Target, a DUF424 domain-containing protein from Aeropyrum: MAMFYIRRVETPEGLVMVLVTDEDVMERAVYDEERGVRIIVSRSFYGGSLGTEADAIKTIEKADIIVLTGEKSVSIGVRMGLVNPDSVLEVKGIKQVQVFKFSY

Starting antibody Fv: VH: QVQLVQSGAEVKKPGASVKVSCKASGYTSTGSVANWMRQAPGQGLEWMGWIIQNDVLTTYADKFQGRVTFTLDTSISTAYMELSRLRSDDTAVYYCARIQKNIKVLKYWGQGTLVTVSS VL: DVVMTQSPLSLPVTLGQPASISCRSSQSLVNSNGKNLLHWYLQKPGQSPQLLIYLASKRASGVPDRFSGSGSGTDFTLKISRVEAEDVGVYYCMQQKELPLTFGQGTKLEIK

The two are predicted to dock like this:
């Protein structure tokens, strides 16, 4: 059973931000010099409670902003119908997508 | 009430860089989400990208990828946009914008910063 | 990217008469909660854009009730029941459903 780092943060604007991150990408940093893009998965920001996919889905349901990092985490968003595949950033095998999902 | 105040107009030569600042005031806490748009003279609005967290959560529109950098200094409630390798078609008014908490929509816009790129 | 298409691009109107602006998106703007993530802005001459309508139909605070928005999915309309001189400017629709955020080309409203 795959586990995920799950973090919920309320922004100063009052938006609920949820980060879901694969275990195997935590604390990695990758850079694509040709495109000038990077993915830095710091524990201080992406760290959270470990949970199952079911835990991640429950937390995502109430989010305004969702950050999915890693192949498995992005796949959760795709299966939930939240991710446009063209919006997924990939740098050296690490995927990340940001989803703007209003929970009115 | 929220106000966004941007740095003043700039005149640059092709190949140079420009850094535009956007200071937020009237927020109950420092804002962490900043959007940047630009508008060439007589043209429509174009989203350049957004930053949620310094060096960690940024998204740039494809055409600016590799030339633009967004940063935040939350200690002074200021967002920055730096655009490098300027070209004449980068001449535009640059806007910062932020979400209003209660409606969760881009409501607060800075006054704009004119950047003119000419030889 | 979601393409936003406005019509007309130029809208001369007689003071006191109604105006209508159309906005069409290349994809549905309905989120998982059934809300249309489509907003309208007015940019008056020499000013920053100001929010008029959010979520397709809700008026922003301080916006007169002569402004109304309607539509769902991919087709949206902004209406001004009675145009006043202060309504002059460029009107933009903008989608906030997915990144990159995208705007229509703008509709320039002028008094003729």
């Amino acid at each position: 059973m795959a586990m995920f780092y799950i973090r919920r943060v309320e922004t100063p604007e009052g938006l609920v931000m949820v980060l879901v991150t694969d275990e195997d990408v935590m604390e990695r940093a990758v850079y694509d010099e040709e495109r000038g893009v990077r993915i830095i998965v710091s524990r201080s920001f992406y760290g959270g409670s470990l949970g199952t996919e079911a835990d991640a889905i429950k937390t995502i349901e109430k989010a305004d902003i969702i950050v999915l990092t890693g192949e498995k985490s992005v796949s959760i968003g795709v299966r939930m119908g939240l991710v446009n595949p063209d919006s997924v950033l990939e740098v050296k095998g690490i995927k990340q997508v940001q989803v703007f999902k209003f929970s009115y | 009430q929220v106000q966004l105040v941007q740095s003043g107009a700039e005149v640059k030569k092709p190949g140079a860089s420009v850094k535009v600042s956007c200071k937020a005031s009237g927020y109950t806490s420092t804002g962490s989400v900043a959007n940047w748009m630009r508008q060439a003279p007589g043209q429509g609005l174009e989203w350049m990208g957004w930053i949620i967290q310094n060096d960690v959560l940024t998204t740039y529109a494809d055409k600016f990828q590799g030339r633009v950098t967004f940063t935040l200094d939350t200690s002074i409630s200021t967002a920055y946009m730096e655009l490098s390798r300027l070209r004449s078609d980068d001449t535009a008014v640059y806007y910062c914008a932020r979400i209003q908490k209660n409606i969760k929509v881009l409501k607060y816009w800075g006054q704009g910063t004119l950047v003119t790129v000419s030889s | 990217d979601v393409v936003m298409t406005q019509s007309p691009l130029s809208l001369p109107v007689t003071l006191g008469q109604p105006a209508s602006i159309s906005c069409r998106s290349s994809q549905s703007l309905v989120n998982s909660n059934g809300k249309n993530l489509l907003h309208w802005y007015l940019q008056k001459p020499g000013q920053s854009p100001q929010l008029l309508i959010y979520l397709a139909s809700k008026r922003a605070s301080g916006v007169p009730d002569r402004f109304s928005g309607s539509g769902s999915g991919t087709d949206f309309t902004l209406k001004i029941s009675r145009v006043e001189a202060e309504d002059v400017g460029v009107y933009y629709c903008m989608q906030q459903k997915e990144l990159p955020l995208t705007f229509g080309q703008g509709t320039k409203l002028e008094i003729k």

The site combines a hydrophobic surface (target L15, M17, F45, I65, V67 and F100) with the loop around E13, the acidic D64 and a tail bearing F102 and Y104. Binder residues are marked heavy or light, and unmarked residues are the target's. Numbering is sequential along each chain. All structures and outcomes are computational predictions, and none has been confirmed by experiment. Each mutant is made from, and compared with, the best design so far, called the parent.

## Mutant 1

Heavy A34I is predicted to be harmless, and the parent is kept. Neither alanine nor isoleucine makes steady contact with the target from this CDR-H1 position. New contacts elsewhere, including light L99 against F100, bring no evident benefit.

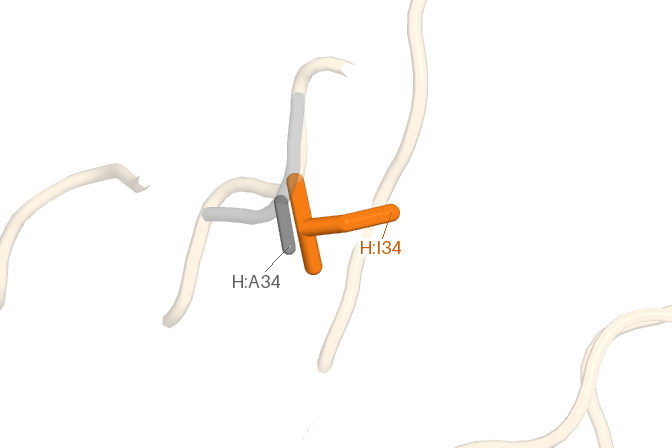
Heavy A34I, with no target residue near enough to draw; close-ups show old side chains in gray, new ones in orange and target residues in blue. Dashes in these pictures mark polar contacts in a single prediction; the text follows the consensus of the predictions, so the two can differ.

## Mutant 2

Heavy V56G, heavy K101T and heavy K104V together are predicted to weaken binding severely. In the parent, heavy V56 rests on F45, heavy K101 lies against E13 and G14, and heavy K104 contacts L15, F102 and Y104 while forming a salt bridge with D64. The mutant cannot be placed reliably on the target. Losing the salt bridge is a plausible cause, but that mutation is not isolated.

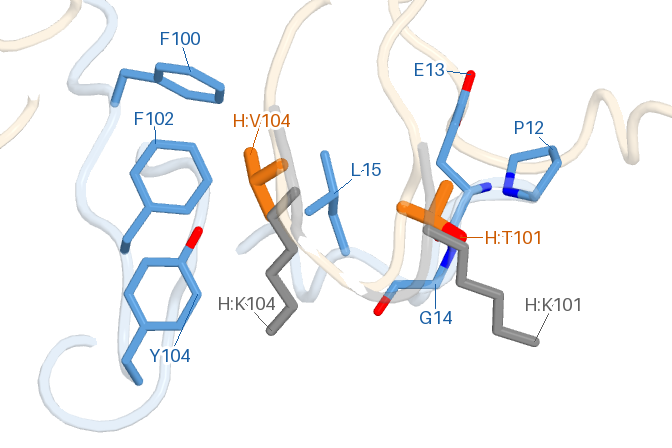
Heavy K104V and heavy K101T, laid onto the parent's pose near target E13, G14, L15, F102 and Y104.

## Mutant 3

With heavy S32A and heavy I52L, the modelled interface is about as good as before. The alanine gains a backbone hydrogen bond to E13, which serine only grazes, while the leucine keeps M17 but loses I65. Gain and loss may cancel, or both may be minor. Neither mutation is retained.

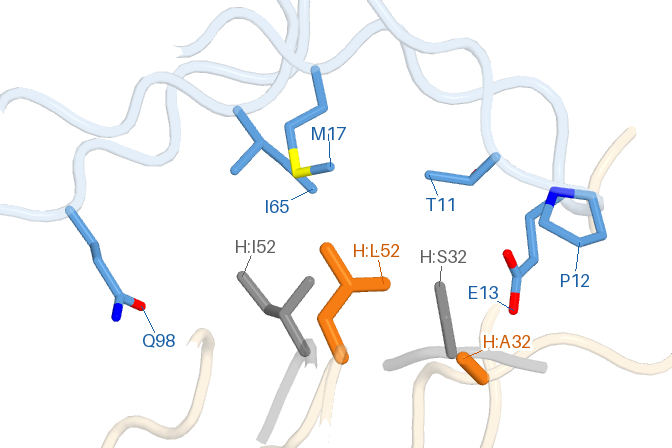
Heavy I52L and heavy S32A with target T11, P12, E13, M17 and I65.

## Mutant 4

Heavy V56D with heavy L57G is predicted to destabilize the complex. In the parent, both CDR-H2 residues cover F45, and the leucine also reaches V67 and Q98. Aspartate and glycine make only glancing contacts, which suggests that the cost comes from uncovering this hydrophobic patch.

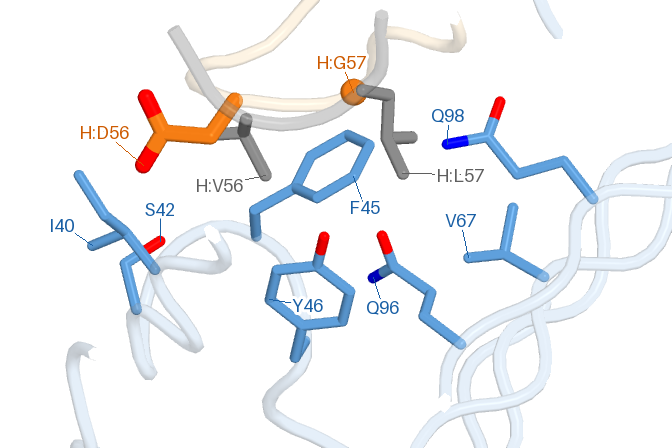
Heavy V56D and heavy L57G near target I40, S42, F45, Y46, V67 and Q98.

## Mutant 5

Heavy L57V leaves predicted binding essentially unchanged, so the parent stays. Valine reaches F45, V67 and Q98 just as leucine does. A shorter aliphatic side chain appears sufficient here.

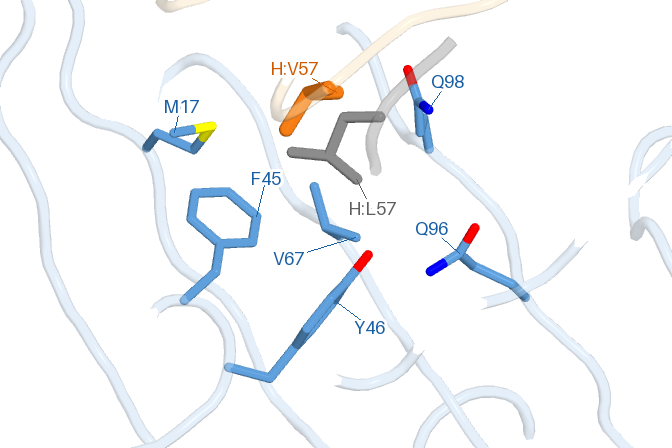
Heavy L57V among target M17, F45, V67 and Q98.

## Mutant 6

Heavy S32G and heavy K101E are jointly predicted to be harmless, and are not carried forward. Glycine, like serine, only skims T11, P12 and E13. Glutamate lies against E13 and G14 as lysine does, so a positive charge seems unnecessary at heavy position 101, despite the acidic neighbour.

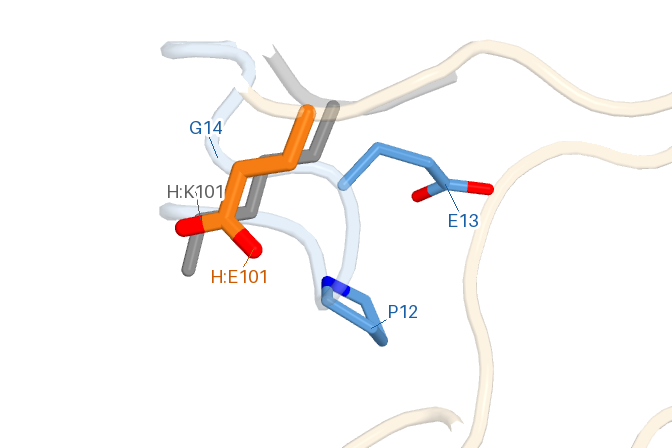
Heavy K101E beside target P12, E13 and G14.

## Mutant 7

Heavy S32R is predicted to strengthen binding, and this mutant becomes the parent. Where serine hardly meets the target loop, arginine settles against P12 and makes a backbone hydrogen bond to E13. Heavy I99 also gains contact with E13, while heavy Q53 loses F45. A long, positive side chain may suit this acidic loop, although no salt bridge appears.

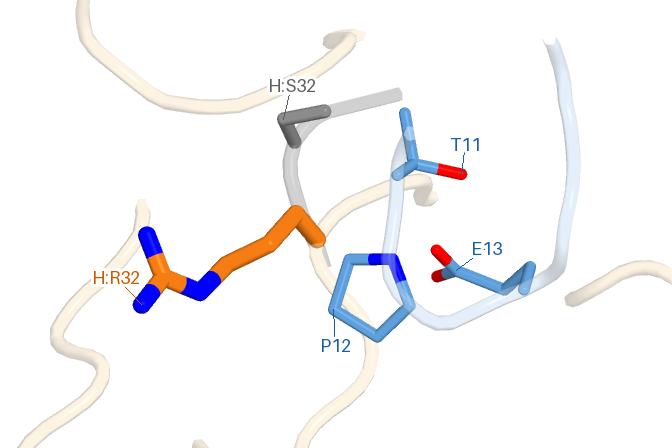
Heavy S32R beside target T11, P12 and E13.

## Mutant 8

With heavy Q53F and light K35Y, the modelled interface improves, and both mutations enter the parent. The glutamine only brushes V9, whereas phenylalanine nestles among V9, T11, M17 and F45, a largely nonpolar surface well suited to an aromatic ring. Light Y35 contacts Y104, as the lysine does. The new packing points to phenylalanine as the likelier contributor, but neither mutation is tested alone.

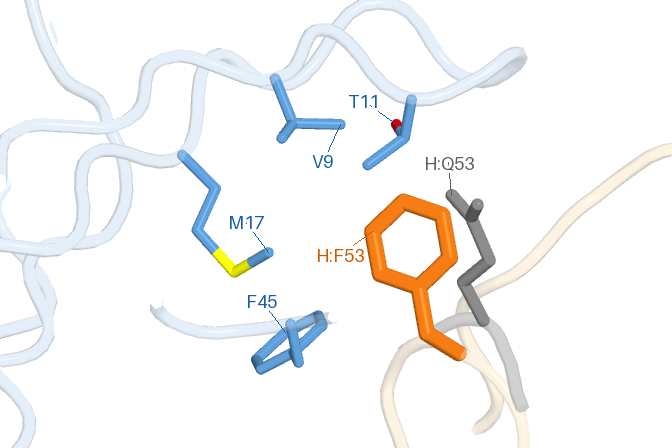
Heavy Q53F among target V9, T11, M17 and F45.

## Mutant 9

Heavy V33L is predicted to be neutral and is not adopted. Leucine gives up valine's packing against E13 but preserves the backbone hydrogen bond to it, an interaction that need not depend on the side chain.

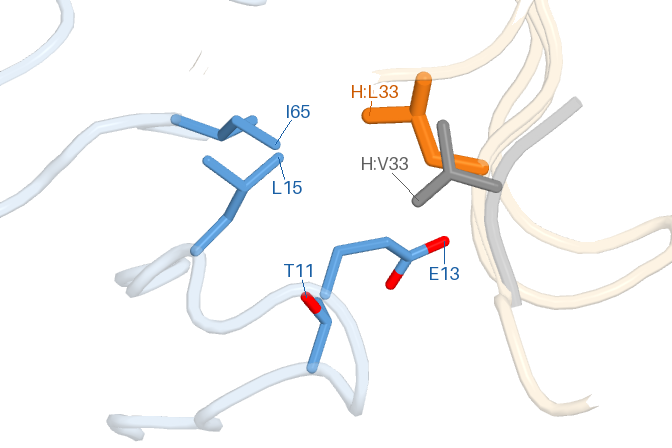
Heavy V33L with target T11, E13, L15 and I65.

## Mutant 10

Heavy W50M, light S32D and light N33D together are predicted to stabilize the complex, and all are carried forward. Methionine keeps tryptophan's contact with F100 but not with I65. Meanwhile heavy I52 gains F100 and heavy V33 gains L15, while heavy K104 and light L37 lose F102. The smaller, flexible side chain may let its neighbours settle differently.

The aspartates repeat their predecessors' contacts: light D32 grazes target K101, and light D33 hydrogen-bonds to the Y104 backbone. Their negative charge might complement that target lysine, but the contributions cannot be separated.

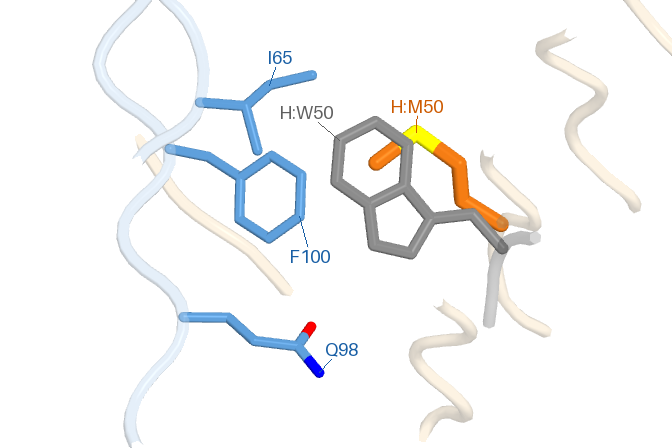
Heavy W50M near target I65, Q98 and F100.

## Mutant 11

The combination of heavy R32S, heavy V33L and heavy V56D is predicted to be harmful. Serine loses arginine's contact with P12 and the backbone hydrogen bond to E13. Leucine keeps its own backbone bond but no longer presses on T11, E13 and L15, and aspartate leaves F45. The looser hold on both loop and helix probably accounts for the decline.

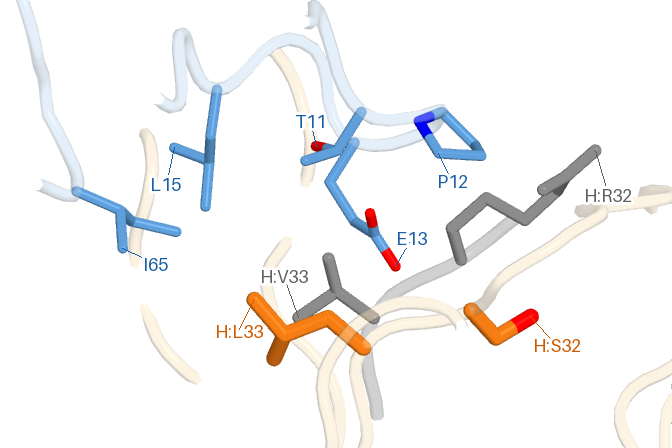
Heavy V33L and heavy R32S with target T11, P12, E13 and L15.

## Mutant 12

With heavy R32S and heavy V56D, the modelled interface deteriorates, so the decline does not require heavy V33L. This time serine retains the P12 contact and the backbone bond to E13, and aspartate stays on F45. Contacts at the mutated positions therefore do not explain the result, although heavy V33 and heavy I99 both lose L15.

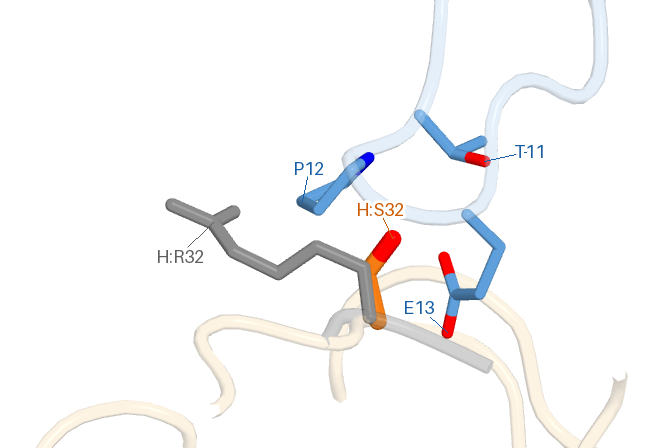
Heavy R32S beside target T11, P12 and E13.

## Mutant 13

Heavy R32S, heavy D55N and heavy V56D are together predicted to weaken binding. Serine keeps arginine's contacts and adds a hydrogen bond to E13. Heavy position 55 has no steady partner before or after, heavy D56 only skims F45 and Y46, and heavy V33 and heavy I99 again lose L15. Neither the added bond nor removal of the charge at heavy position 55 offsets the loss.

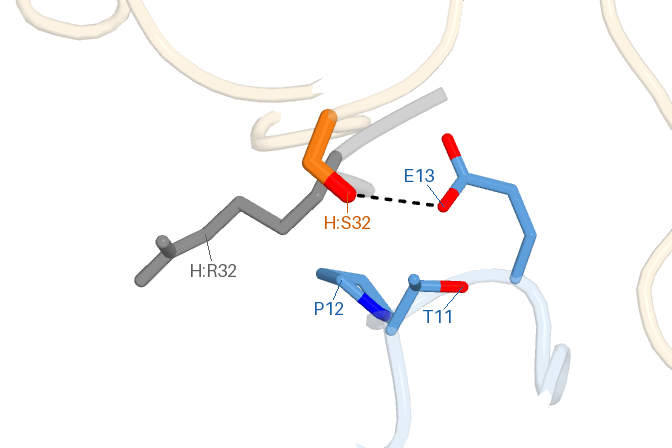
Heavy R32S and the target residues T11, P12 and E13.

## Mutant 14

Heavy V56D alone is predicted to be harmless, and the parent is unchanged. Aspartate takes valine's place against F45, and heavy V33 loses L15 without evident cost. Comparison with mutant 12 thus implicates removal of heavy R32, at least alongside this aspartate. Since serine can make the same contacts, arginine's advantage may lie in its charge or reach. The result also casts suspicion on heavy L57G in mutant 4, though that mutant has a different parent.

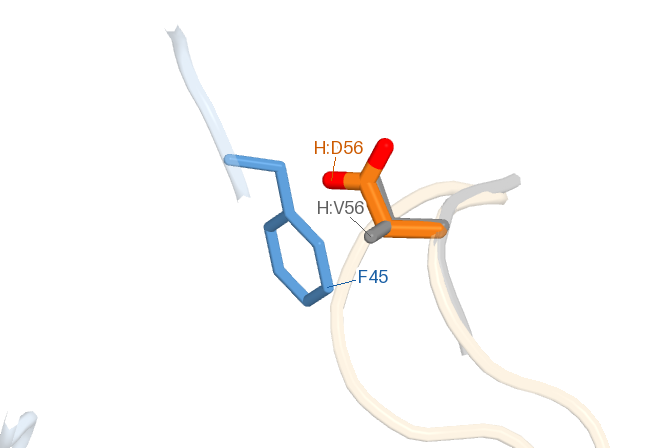
Heavy V56D beside target F45.

## Mutant 15

Light N31V is predicted to destabilize the complex. The CDR-L1 asparagine hydrogen-bonds to the backbone of F102, whereas valine has no polar side-chain group and makes no lasting contact. As the only mutation here, it suggests that this bond helps secure the target's tail.

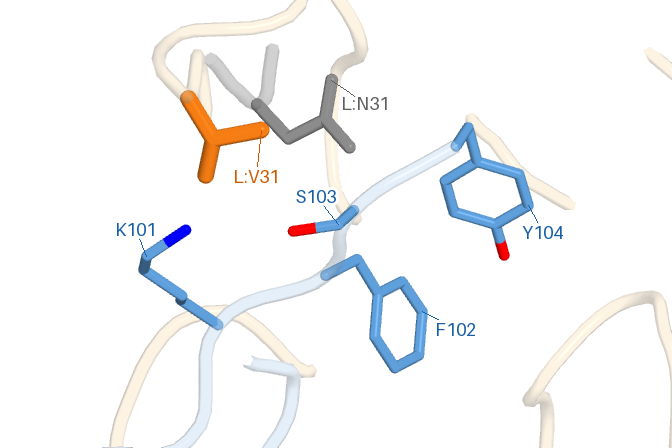
Light N31V near target K101, F102, S103 and Y104.

## Mutant 16

With heavy I99E, heavy K104Y and light Y35I, the modelled interface deteriorates sharply, and no dependable binding arrangement emerges. In the parent, heavy I99 lies against E13 and L15, heavy K104 pairs with D64 and bonds to the S103 backbone, and light Y35 rests on Y104. Glutamate could repel E13, and tyrosine cannot replace the salt bridge. Mutant 2 also removes heavy K104 and fares similarly, which implicates this lysine without isolating it.

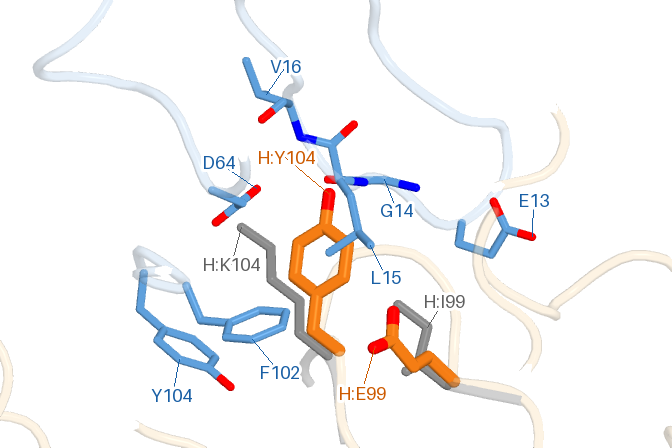
Heavy K104Y and heavy I99E, laid onto the parent's pose near target E13, L15, D64, F102 and Y104.

## Mutant 17

Heavy L57Y is predicted to be harmful. Tyrosine keeps leucine's contacts with M17, V67 and Q98, adds F45 and hydrogen-bonds to Q98, so the contacts offer no explanation. The rigid ring may fit poorly, or its hydroxyl may be costly to bury, at a position that accepts leucine or valine.

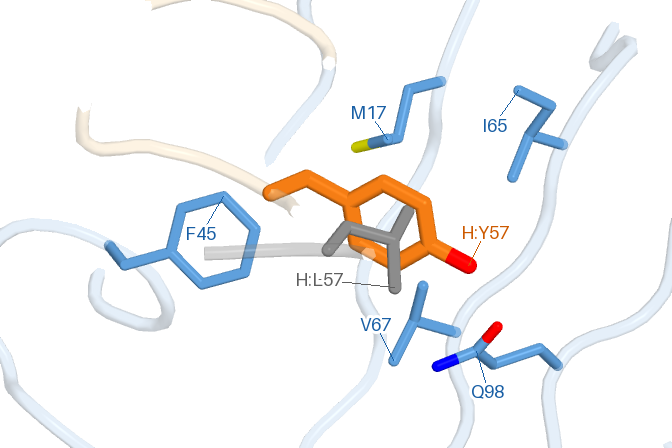
Heavy L57Y among target M17, F45, I65, V67 and Q98.

## Mutant 18

Heavy F53K, light Y35I and light L99G are jointly predicted to weaken binding. Lysine abandons the patch of V9, T11, M17 and F45 that phenylalanine covers. Isoleucine still meets Y104, but glycine scarcely reaches leucine's partner F100, which heavy I52 also loses. Lost hydrophobic packing at either site could be responsible.

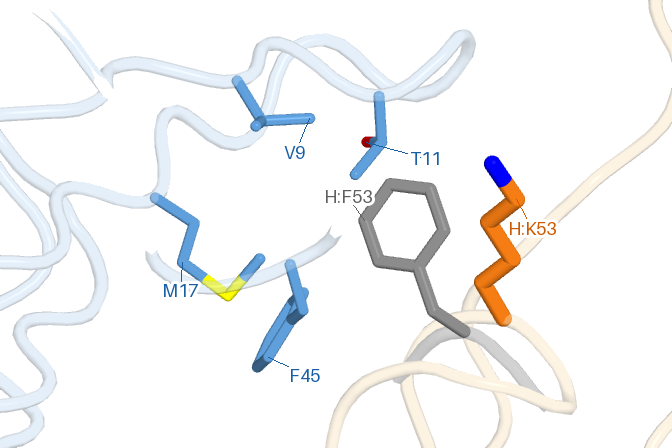
Heavy F53K near target V9, T11, M17 and F45.

## The resulting design

Mutant 10 is the best design overall. It carries heavy S32R, heavy W50M, heavy Q53F, light S32D, light N33D and light K35Y. Its modelled interface is far better than that of the starting design and is predicted with moderate confidence.

Final sequence: VH: QVQLVQSGAEVKKPGASVKVSCKASGYTSTGRVANWMRQAPGQGLEWMGMIIFNDVLTTYADKFQGRVTFTLDTSISTAYMELSRLRSDDTAVYYCARIQKNIKVLKYWGQGTLVTVSS VL: DVVMTQSPLSLPVTLGQPASISCRSSQSLVNDDGYNLLHWYLQKPGQSPQLLIYLASKRASGVPDRFSGSGSGTDFTLKISRVEAEDVGVYYCMQQKELPLTFGQGTKLEIK

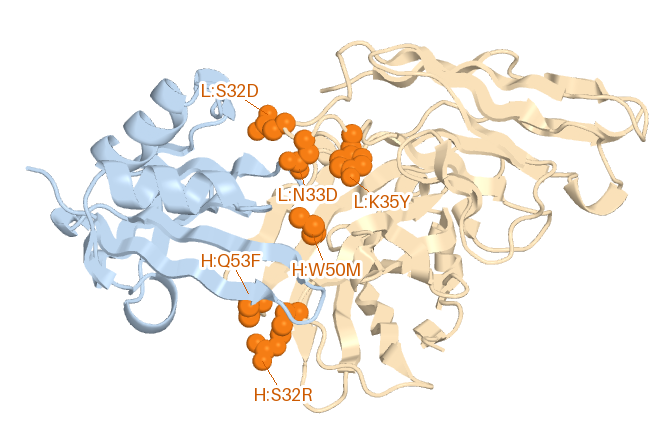
The final complex, with the target in pale blue, the binder in pale orange and side chains that differ from the start as orange spheres.

Against this target, the predictions favor hydrophobic packing flanked by polar anchors. For the packing, they favor phenylalanine at heavy position 53, facing V9, T11, M17 and F45, and a modest aliphatic residue at heavy position 57. Heavy M50 on F100, light Y35 on Y104 and the light-chain aspartates near the tail also belong to the favored design, although, like the phenylalanine, they are supported only in combination. The favored anchors are arginine at heavy position 32 beside P12 and E13, asparagine at light position 31 for the F102 backbone and, less directly established, lysine at heavy position 104 opposite D64.

Heavy positions 33, 34, 56 and 101 each tolerate some substitution. The predictions argue against removing the anchors, placing tyrosine or probably glycine at heavy position 57, and making combined changes that put charge at heavy position 53 or 99.